# Mutating an antibody against a Mariniradius DUF4174 protein

The target was a DUF4174 domain-containing protein from Mariniradius: MQWKNRVVVYFPEKGKSLEAKGLEEEMAELKLVWFNLDNDLKTNYPKPIHPDFVHSLKGKFDDVSPGSWVLLGLDGGIKLSGRGDPDWKLIFSTINSMPMRRAETKREIYF

The starting antibody Fv, with VH and VL each numbered sequentially: VH: EVQLVQSGAEVKKPGASVKVSCKASGYSFTAYFVYWVRQAPGQGLEWIGEISFYQVSRNFNEKFKSRATLTVDTSTSTAYLELSSLRSEDTAVYYCARFIVGDYWGQGTLVTVSS VL: DIQMTQSPSSLSASVGDRVTITCKASQNIDKYVAWFQQKPGKAPKGLIRSASRLESGVPSRFSGSGSGTDFTLTISSLQPEDFATYYCQQKYKIPHTFGQGTKVEIK

Structure prediction before any mutation:
Amino acid sequence: MQWKNRVVVYFPEKGKSLEAKGLEEEMAELKLVWFNLDNDLKTNYPKPIHPDFVHSLKGKFDDVSPGSWVLLGLDGGIKLSGRGDPDWKLIFSTINSMPMRRAETKREIYF
Amino acid sequence: EVQLVQSGAEVKKPGASVKVSCKASGYSFTAYFVYWVRQAPGQGLEWIGEISFYQVSRNFNEKFKSRATLTVDTSTSTAYLELSSLRSEDTAVYYCARFIVGDYWGQGTLVTVSS
Amino acid sequence: DIQMTQSPSSLSASVGDRVTITCKASQNIDKYVAWFQQKPGKAPKGLIRSASRLESGVPSRFSGSGSGTDFTLTISSLQPEDFATYYCQQKYKIPHTFGQGTKVEIK
């Protein structure tokens, strides 16, 4: 299955949740979705999430402790990891430096 | 193949500093945590601290916080541990390791502190 | 800091024996335990992550179990190359502390 989005996976500490208010337009432009892997899954992905996908994600990152996050590129590979709340400024700048993102922006200019 | 290759053994006098390098290959260096562990002769493993390149996040065991400095050089894919104000009890093998989706270890660097 | 207490500190066993090493955490750490093997003069090598997940290339005679505070590493049929010291490590909370180690000697 091919990635169609860049993905931030957040592993929350007890009593905390992902903060992404006011970033919806930037995330849409970057094809960026986030998953808050709490007991109650939260996401900005607009469609229903198959339980197998959530299970696969938790299994792949089974050694990532609470209070951490990872950024996955379009190829599903880890591009960043960090602790604490996701650093959205850093995440956006990292995505904008990627070859696939530059190709997207270039195509939008050449029409 | 993930590899972490550390710098060679060091002999230091009390009060000096040492800087151990850890050169990474076989993975995207800037995407993962690097952490440091030491092992005094005949003793167990002691976690020193960790660093994440892009977040510039440095987290330490409180025991080392005042004397340890963790840095990275992305141009050479190399992490560094610097330990200052050395004492004889700092004599140990120092390891670097990569974390997330398993652990990978460097070969170790013996640091001997003697007067 | 979370303390990790291993039992036993050392053991002697024969080739073919089932060996069990335990690790107890001072607080609930869910499944965030790794197990390592270290041979004399060598760096530690990862065996198990997330309490029970076997690392790539590790023989299937190794297994891990447990959650919460009580964790177990099992070697189902001890081999001569399994002579080593074994460590657990919690990855739940910084600092990521190790157990004191268990030395396994072959009779």

Every structure and outcome here was computed rather than measured.

## Trial 1: VH 54 and VL 50

VH tyrosine 54 to arginine replaced a ring resting on target Leu90, while VL serine 50 to arginine replaced a hydrogen-bonding partner of target Asp62. The pair left predicted binding about the same and was not kept. VH Arg54 added target Leu80 and a hydrogen bond to Thr94, but VL Arg50 and Lys31 lacked the earlier bonds to Asp62, perhaps cancelling the gain.

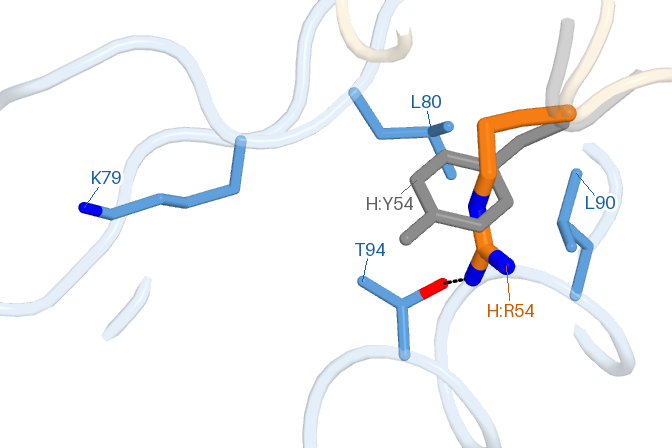
VH tyrosine 54 (gray) to arginine (orange), with target Leu80, Leu90 and Thr94 in blue. These views use one predicted model apiece and draw its polar contacts as dashes; the text follows the consensus of the predictions, so the two can differ.

## Trial 2: VH 55 and 101

VH glutamine 55 to methionine changed a residue without stable contacts, and VH valine 101 to arginine changed one touching target Phe61 and Asp63. The modelled grip was about the same, so the parent sequence stayed. VH Arg101 added a bond to the backbone of target Lys60, possibly offset by repulsion between their positive charges.

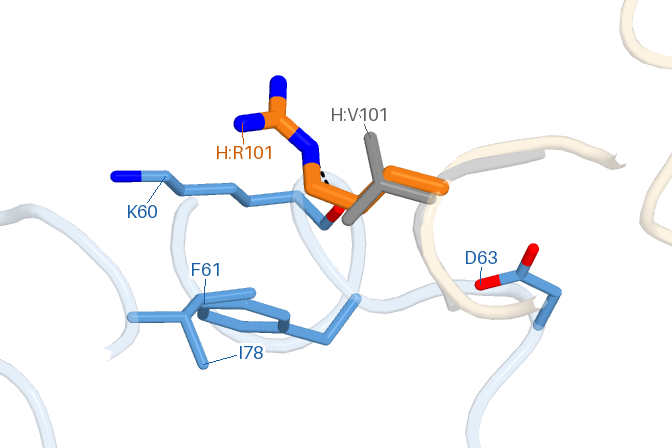
VH valine 101 to arginine, with target Lys60, Phe61 and Asp63.

## Trial 3: VH 33, VL 49 and VL 94

The mutations were VH phenylalanine 33 to histidine, VL arginine 49 to lysine and VL isoleucine 94 to serine. The old residues respectively covered target Ser81 to Arg83, paired with Asp62 and grazed Arg83. Against the parent sequence, this was a poorer predicted binder and was dropped. The histidine and serine gained hydrogen bonds and the lysine kept the salt bridge, but VH Val101 and Gly102 lost backbone bonds to target Asp63, a plausible cause.

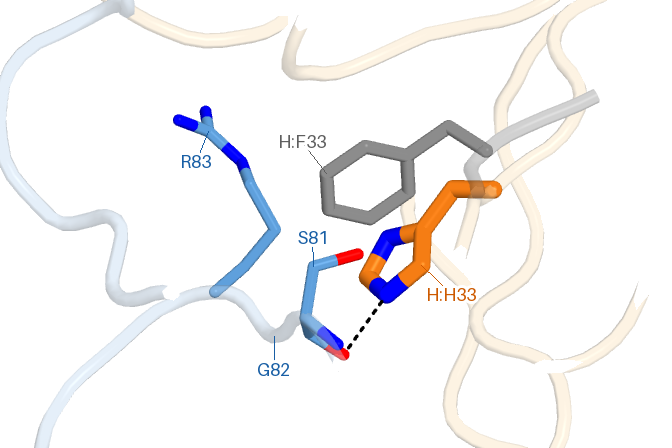
VH phenylalanine 33 to histidine, with target Ser81, Gly82 and Arg83.

## Trial 4: VH 31 and VL 49

VH alanine 31 to tryptophan enlarged a residue nestled against target Ile78 and Lys79 and bonded to Ser81. VL arginine 49 to asparagine removed a salt bridge to target Asp62. With these applied, predicted binding fell sharply, and both were discarded. The antibody shifted, and VH Trp31 only brushed the target. The large ring probably did not fit, though it was never tested alone.

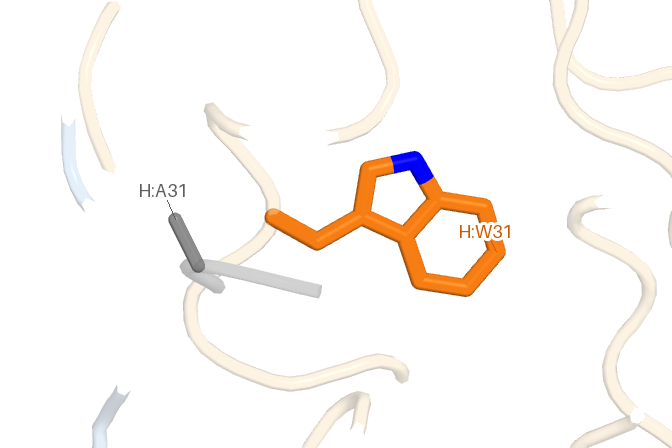
VH alanine 31 to tryptophan, with the old binder overlaid on the new pose.

## Trial 5: VH 54, VH 99 and VL 53

VH tyrosine 54 to isoleucine, VH phenylalanine 99 to tyrosine and VL arginine 53 to threonine altered contacts with target Leu90, Asp63 and Asp62, respectively. Predicted affinity was essentially unchanged, and none was kept. VH Tyr99 bonded to the target backbone at Asp63 and Ser65, perhaps balancing the lost Leu90 contact and Asp62 salt bridge.

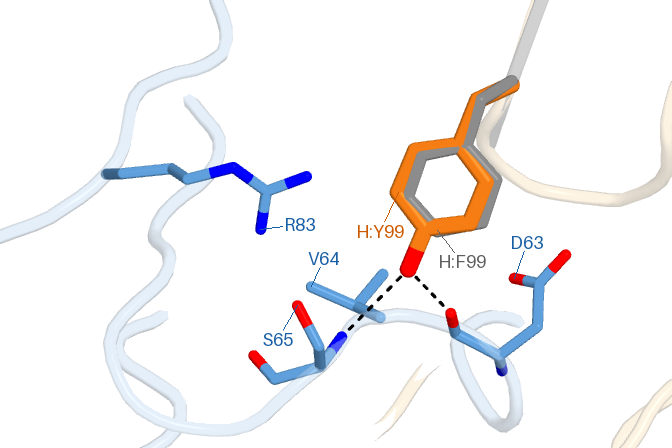
VH phenylalanine 99 to tyrosine, with target Asp63, Val64 and Ser65.

## Trial 6: VH 33 and 54

VH phenylalanine 33 to tryptophan and VH tyrosine 54 to arginine swapped the rings lying on target Ser81 to Arg83 and on Leu90. They hardly moved predicted binding, so the parent sequence stood. New hydrogen bonds reached target Ser81 and Thr94, but losses at Asp62 and Asp63 may have evened things out.

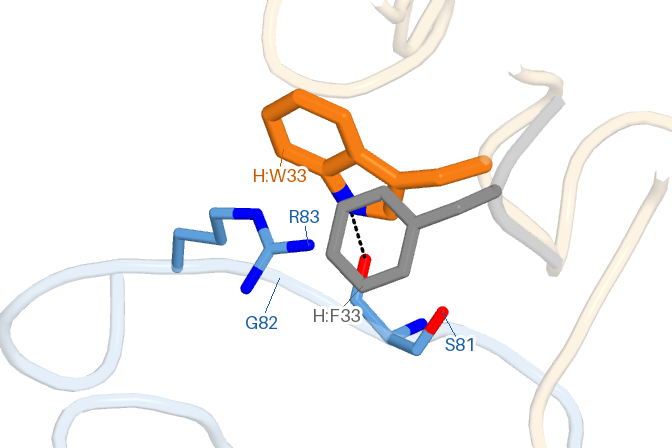
VH phenylalanine 33 to tryptophan, with target Ser81, Gly82 and Arg83.

## Trial 7: VL 49 and 94

VL arginine 49 to glutamine neutralized a partner of target Asp62, and VL isoleucine 94 to leucine reshaped a residue skimming target Arg83. The antibody was predicted to grip about as well, and neither was retained. The leucine settled against Arg83, possibly making up for the missing salt bridge.

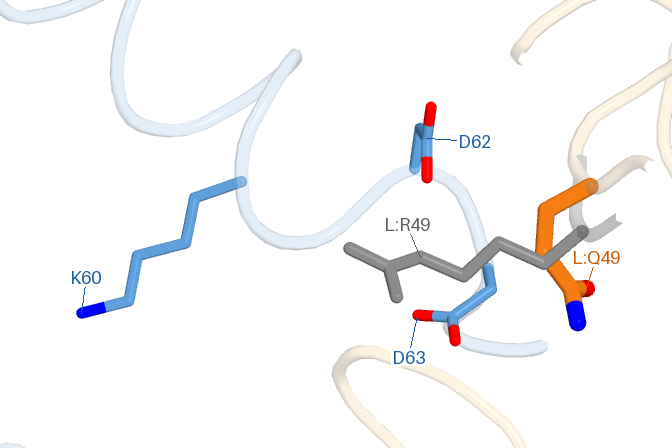
VL arginine 49 to glutamine, with target Lys60, Asp62 and Asp63.

## Trial 8: VH 33 and VL 32

VH phenylalanine 33 to glycine and VL tyrosine 32 to glycine replaced rings covering target Ser81 to Arg83 and Val64 to Pro66. The result was a far poorer predicted binder than the parent sequence and was rejected. It could not be placed reliably on the target. Glycine has no side chain, so lost packing was a likely reason.

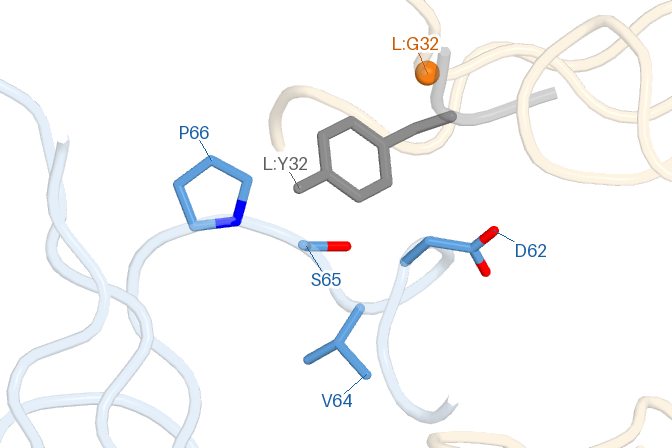
VL tyrosine 32 to glycine, with target Val64, Ser65 and Pro66.

## Trial 9: VH 59 and VL 91

VH asparagine 59 to valine changed a residue just reaching target Arg83, and VL lysine 91 to proline changed one whose backbone bonded to target Ser65. Predicted binding went down steeply, and both were dropped. The Ser65 bond survived, but VH Phe99 and Gly102 let go of target Asp63. The rigid proline may have disturbed the neighbouring VH loop.

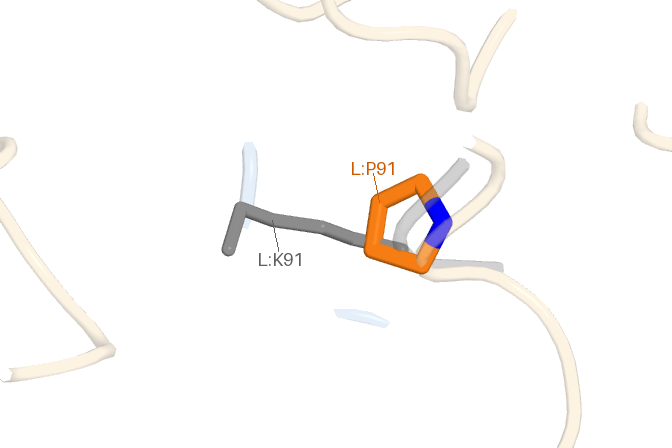
A close-up of VL lysine 91 to proline.

## Trial 10: VH 54 and 100

VH tyrosine 54 to phenylalanine trimmed the ring on target Leu90, while VH isoleucine 100 to tyrosine enlarged a residue loosely touching target Val64, Val70 and Ser81. Computed affinity stayed level, and the parent sequence remained. VH Tyr100 pressed against all three and bonded to target Ser68 and Arg83. The contacts did not explain the lack of benefit.

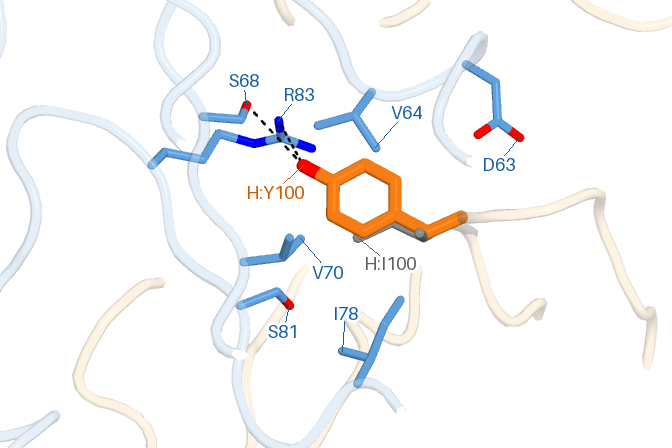
VH isoleucine 100 to tyrosine, with target Val64, Ser68, Val70 and Arg83.

## Trial 11: VH 99 and VL 94

VH phenylalanine 99 to tyrosine and VL isoleucine 94 to leucine revisited residues against target Asp63 and near Arg83. Together they improved predicted binding and entered the parent sequence. VH Tyr99 hydrogen-bonded to target Ser65, and VL Leu94 leaned on Arg83. Each had previously accompanied the loss of a salt bridge to target Asp62, which may have masked a benefit.

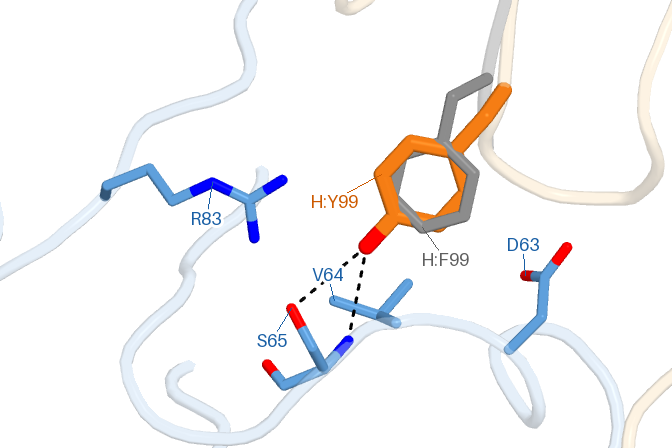
VH phenylalanine 99 to tyrosine, with target Asp63, Ser65 and Arg83.

## Trial 12: VH 55 and 100

VH glutamine 55 to serine shortened a residue loosely near target Arg83 and Leu90, and VH isoleucine 100 to leucine changed one now resting on target Val64. The expected grip was about the same, and neither was kept. The serine stayed peripheral and the leucine held Val64, suggesting near-equivalent swaps.

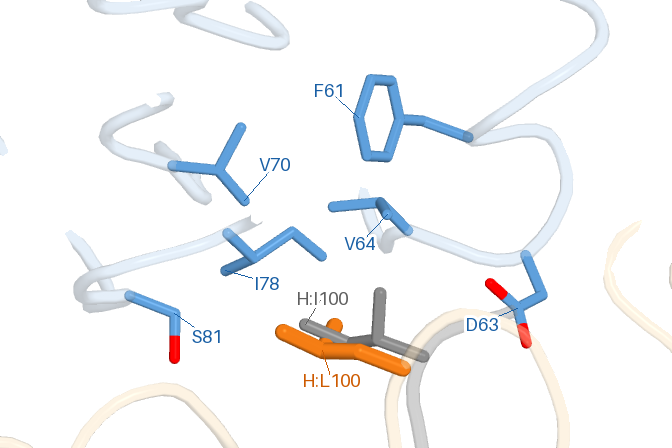
VH isoleucine 100 to leucine, with target Phe61, Val64 and Val70.

## Trial 13: VH 52 and 100

VH serine 52 to alanine, at a faint contact with target Ser81, accompanied VH isoleucine 100 to leucine, at target Val64. Predicted binding roughly matched the parent sequence, which stayed. Both contacts persisted. VH Tyr54 lost target Leu80 and VH Tyr99 lost a bond to Ser65, apparently at little cost.

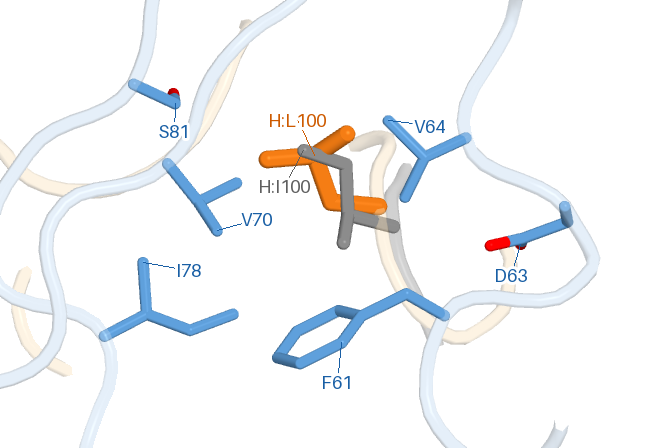
VH isoleucine 100 to leucine, with target Val64, Ile78 and Ser81.

## Trial 14: VH 54, 57 and 100

The VH mutations were tyrosine 54 to lysine, serine 57 to lysine and isoleucine 100 to proline. The tyrosine had touched target Leu80 and Leu90, the serine nothing consistently, and the isoleucine Val64. Predicted binding went up, and all were carried forward.

Those contacts held, while VH Lys57 reached target Arg83, VH Gln55 met Leu90 and VL Arg49 bonded to the backbone of Lys60. Proline may have steadied its loop, but its share could not be separated from that of the lysines.

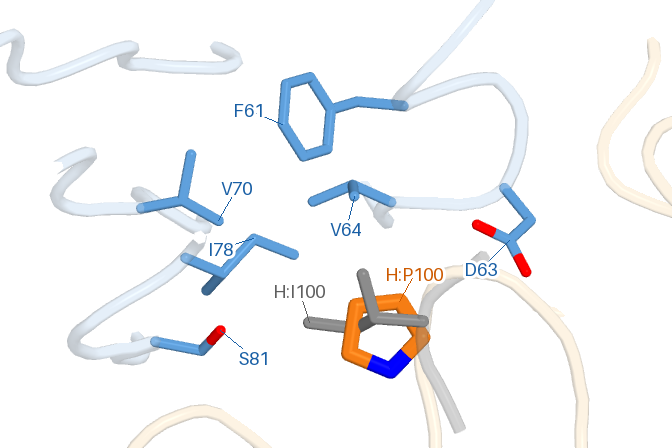
VH isoleucine 100 to proline, with target Asp63, Val64 and Val70.

## Trial 15: VH 53 and 55

VH phenylalanine 53 to threonine replaced a ring without lasting target contact. VH glutamine 55 to serine shortened a residue now touching target Gly82 and Leu90 and bonded to Arg83. Predicted affinity improved, and both joined the parent sequence. Neither new residue made firm contact, but VH Glu50 and VL Leu94 closed against target Arg83, hinting at an indirect effect.

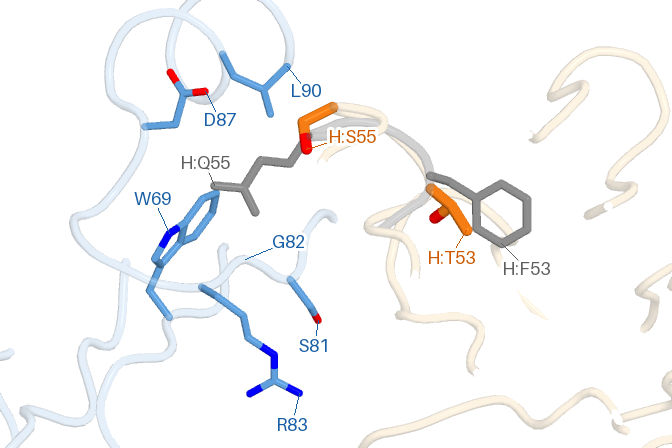
VH glutamine 55 to serine and phenylalanine 53 to threonine, with target Gly82, Arg83 and Leu90.

## Trial 16: VH 101 and VL 50

VH valine 101 to isoleucine extended a side chain on target Phe61, and VL serine 50 to aspartate changed one bonded to target Asp62. The pair greatly impaired predicted binding and was discarded. VH Ile101 added target Ile78, but VL Asp50 put a negative charge beside Asp62, and VH Gly102 lost its bond to Asp63. Repulsion seemed the likelier cause.

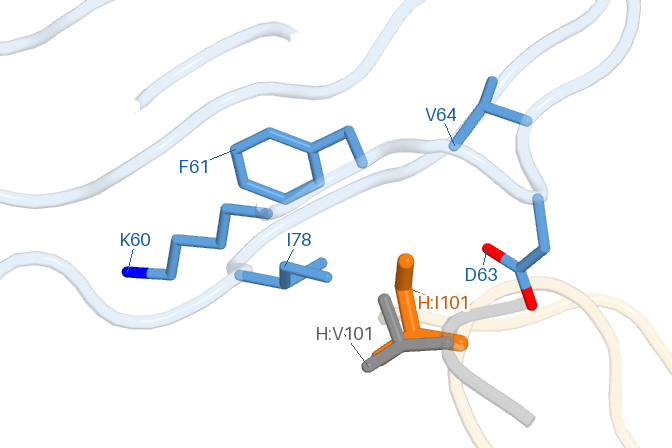
VH valine 101 to isoleucine, with target Phe61, Asp63 and Ile78.

## Trial 17: VH 100 and VL 96

VH proline 100 to leucine and VL histidine 96 to tryptophan changed residues touching target Val64 and bonded to Ser65, respectively. The modelled grip weakened, so neither was kept. VH Leu100 added target Val70, but VL Trp96 lost the Ser65 bond. That loss, the tryptophan's bulk or a looser VH loop could have been responsible.

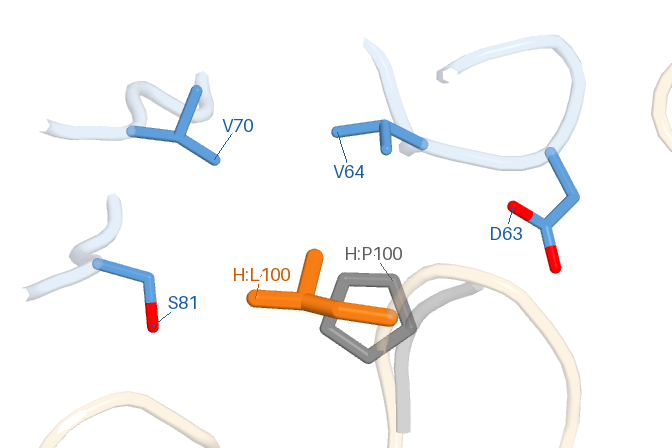
VH proline 100 to leucine, with target Val64 and Val70.

## What the predictions favored

The best design came from trial 15 and was predicted to bind far better than the start: VH: EVQLVQSGAEVKKPGASVKVSCKASGYSFTAYFVYWVRQAPGQGLEWIGEISTKSVKRNFNEKFKSRATLTVDTSTSTAYLELSSLRSEDTAVYYCARYPVGDYWGQGTLVTVSS VL: DIQMTQSPSSLSASVGDRVTITCKASQNIDKYVAWFQQKPGKAPKGLIRSASRLESGVPSRFSGSGSGTDFTLTISSLQPEDFATYYCQQKYKLPHTFGQGTKVEIK

It carried VH Thr53, Lys54, Ser55, Lys57, Tyr99 and Pro100, plus VL Leu94, and its interface was modelled with confidence.

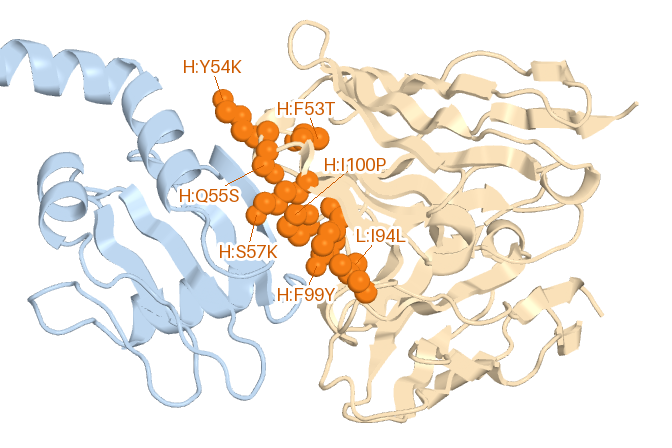
The final complex, with the target pale blue, the binder pale orange and mutated side chains as orange spheres.

The predictions favored a polar hold on the target's Asp62 to Ser65 loop. VL Arg49 and Arg53 supplied positive charge at Asp62, beside a neutral VL Ser50, while VH Tyr99 and VL His96 hydrogen-bonded to Ser65. The backbone of VH Val101 and Gly102 held Asp63, and losing either bond repeatedly accompanied poorer predicted binding.

Around that loop, they favored a small residue at VH 31, aromatic rings at VH 33 and VL 32, and VH Glu50 with VL Leu94 against target Arg83. VH 54 and 100 tolerated varied side chains, with lysine and proline in the best combination.

They disfavored designs with an acid at VL 50, tryptophan at VH 31 or VL 96, proline at VL 91, or glycines replacing the two rings. Since mutations always came in groups, these single-position preferences remained inferences.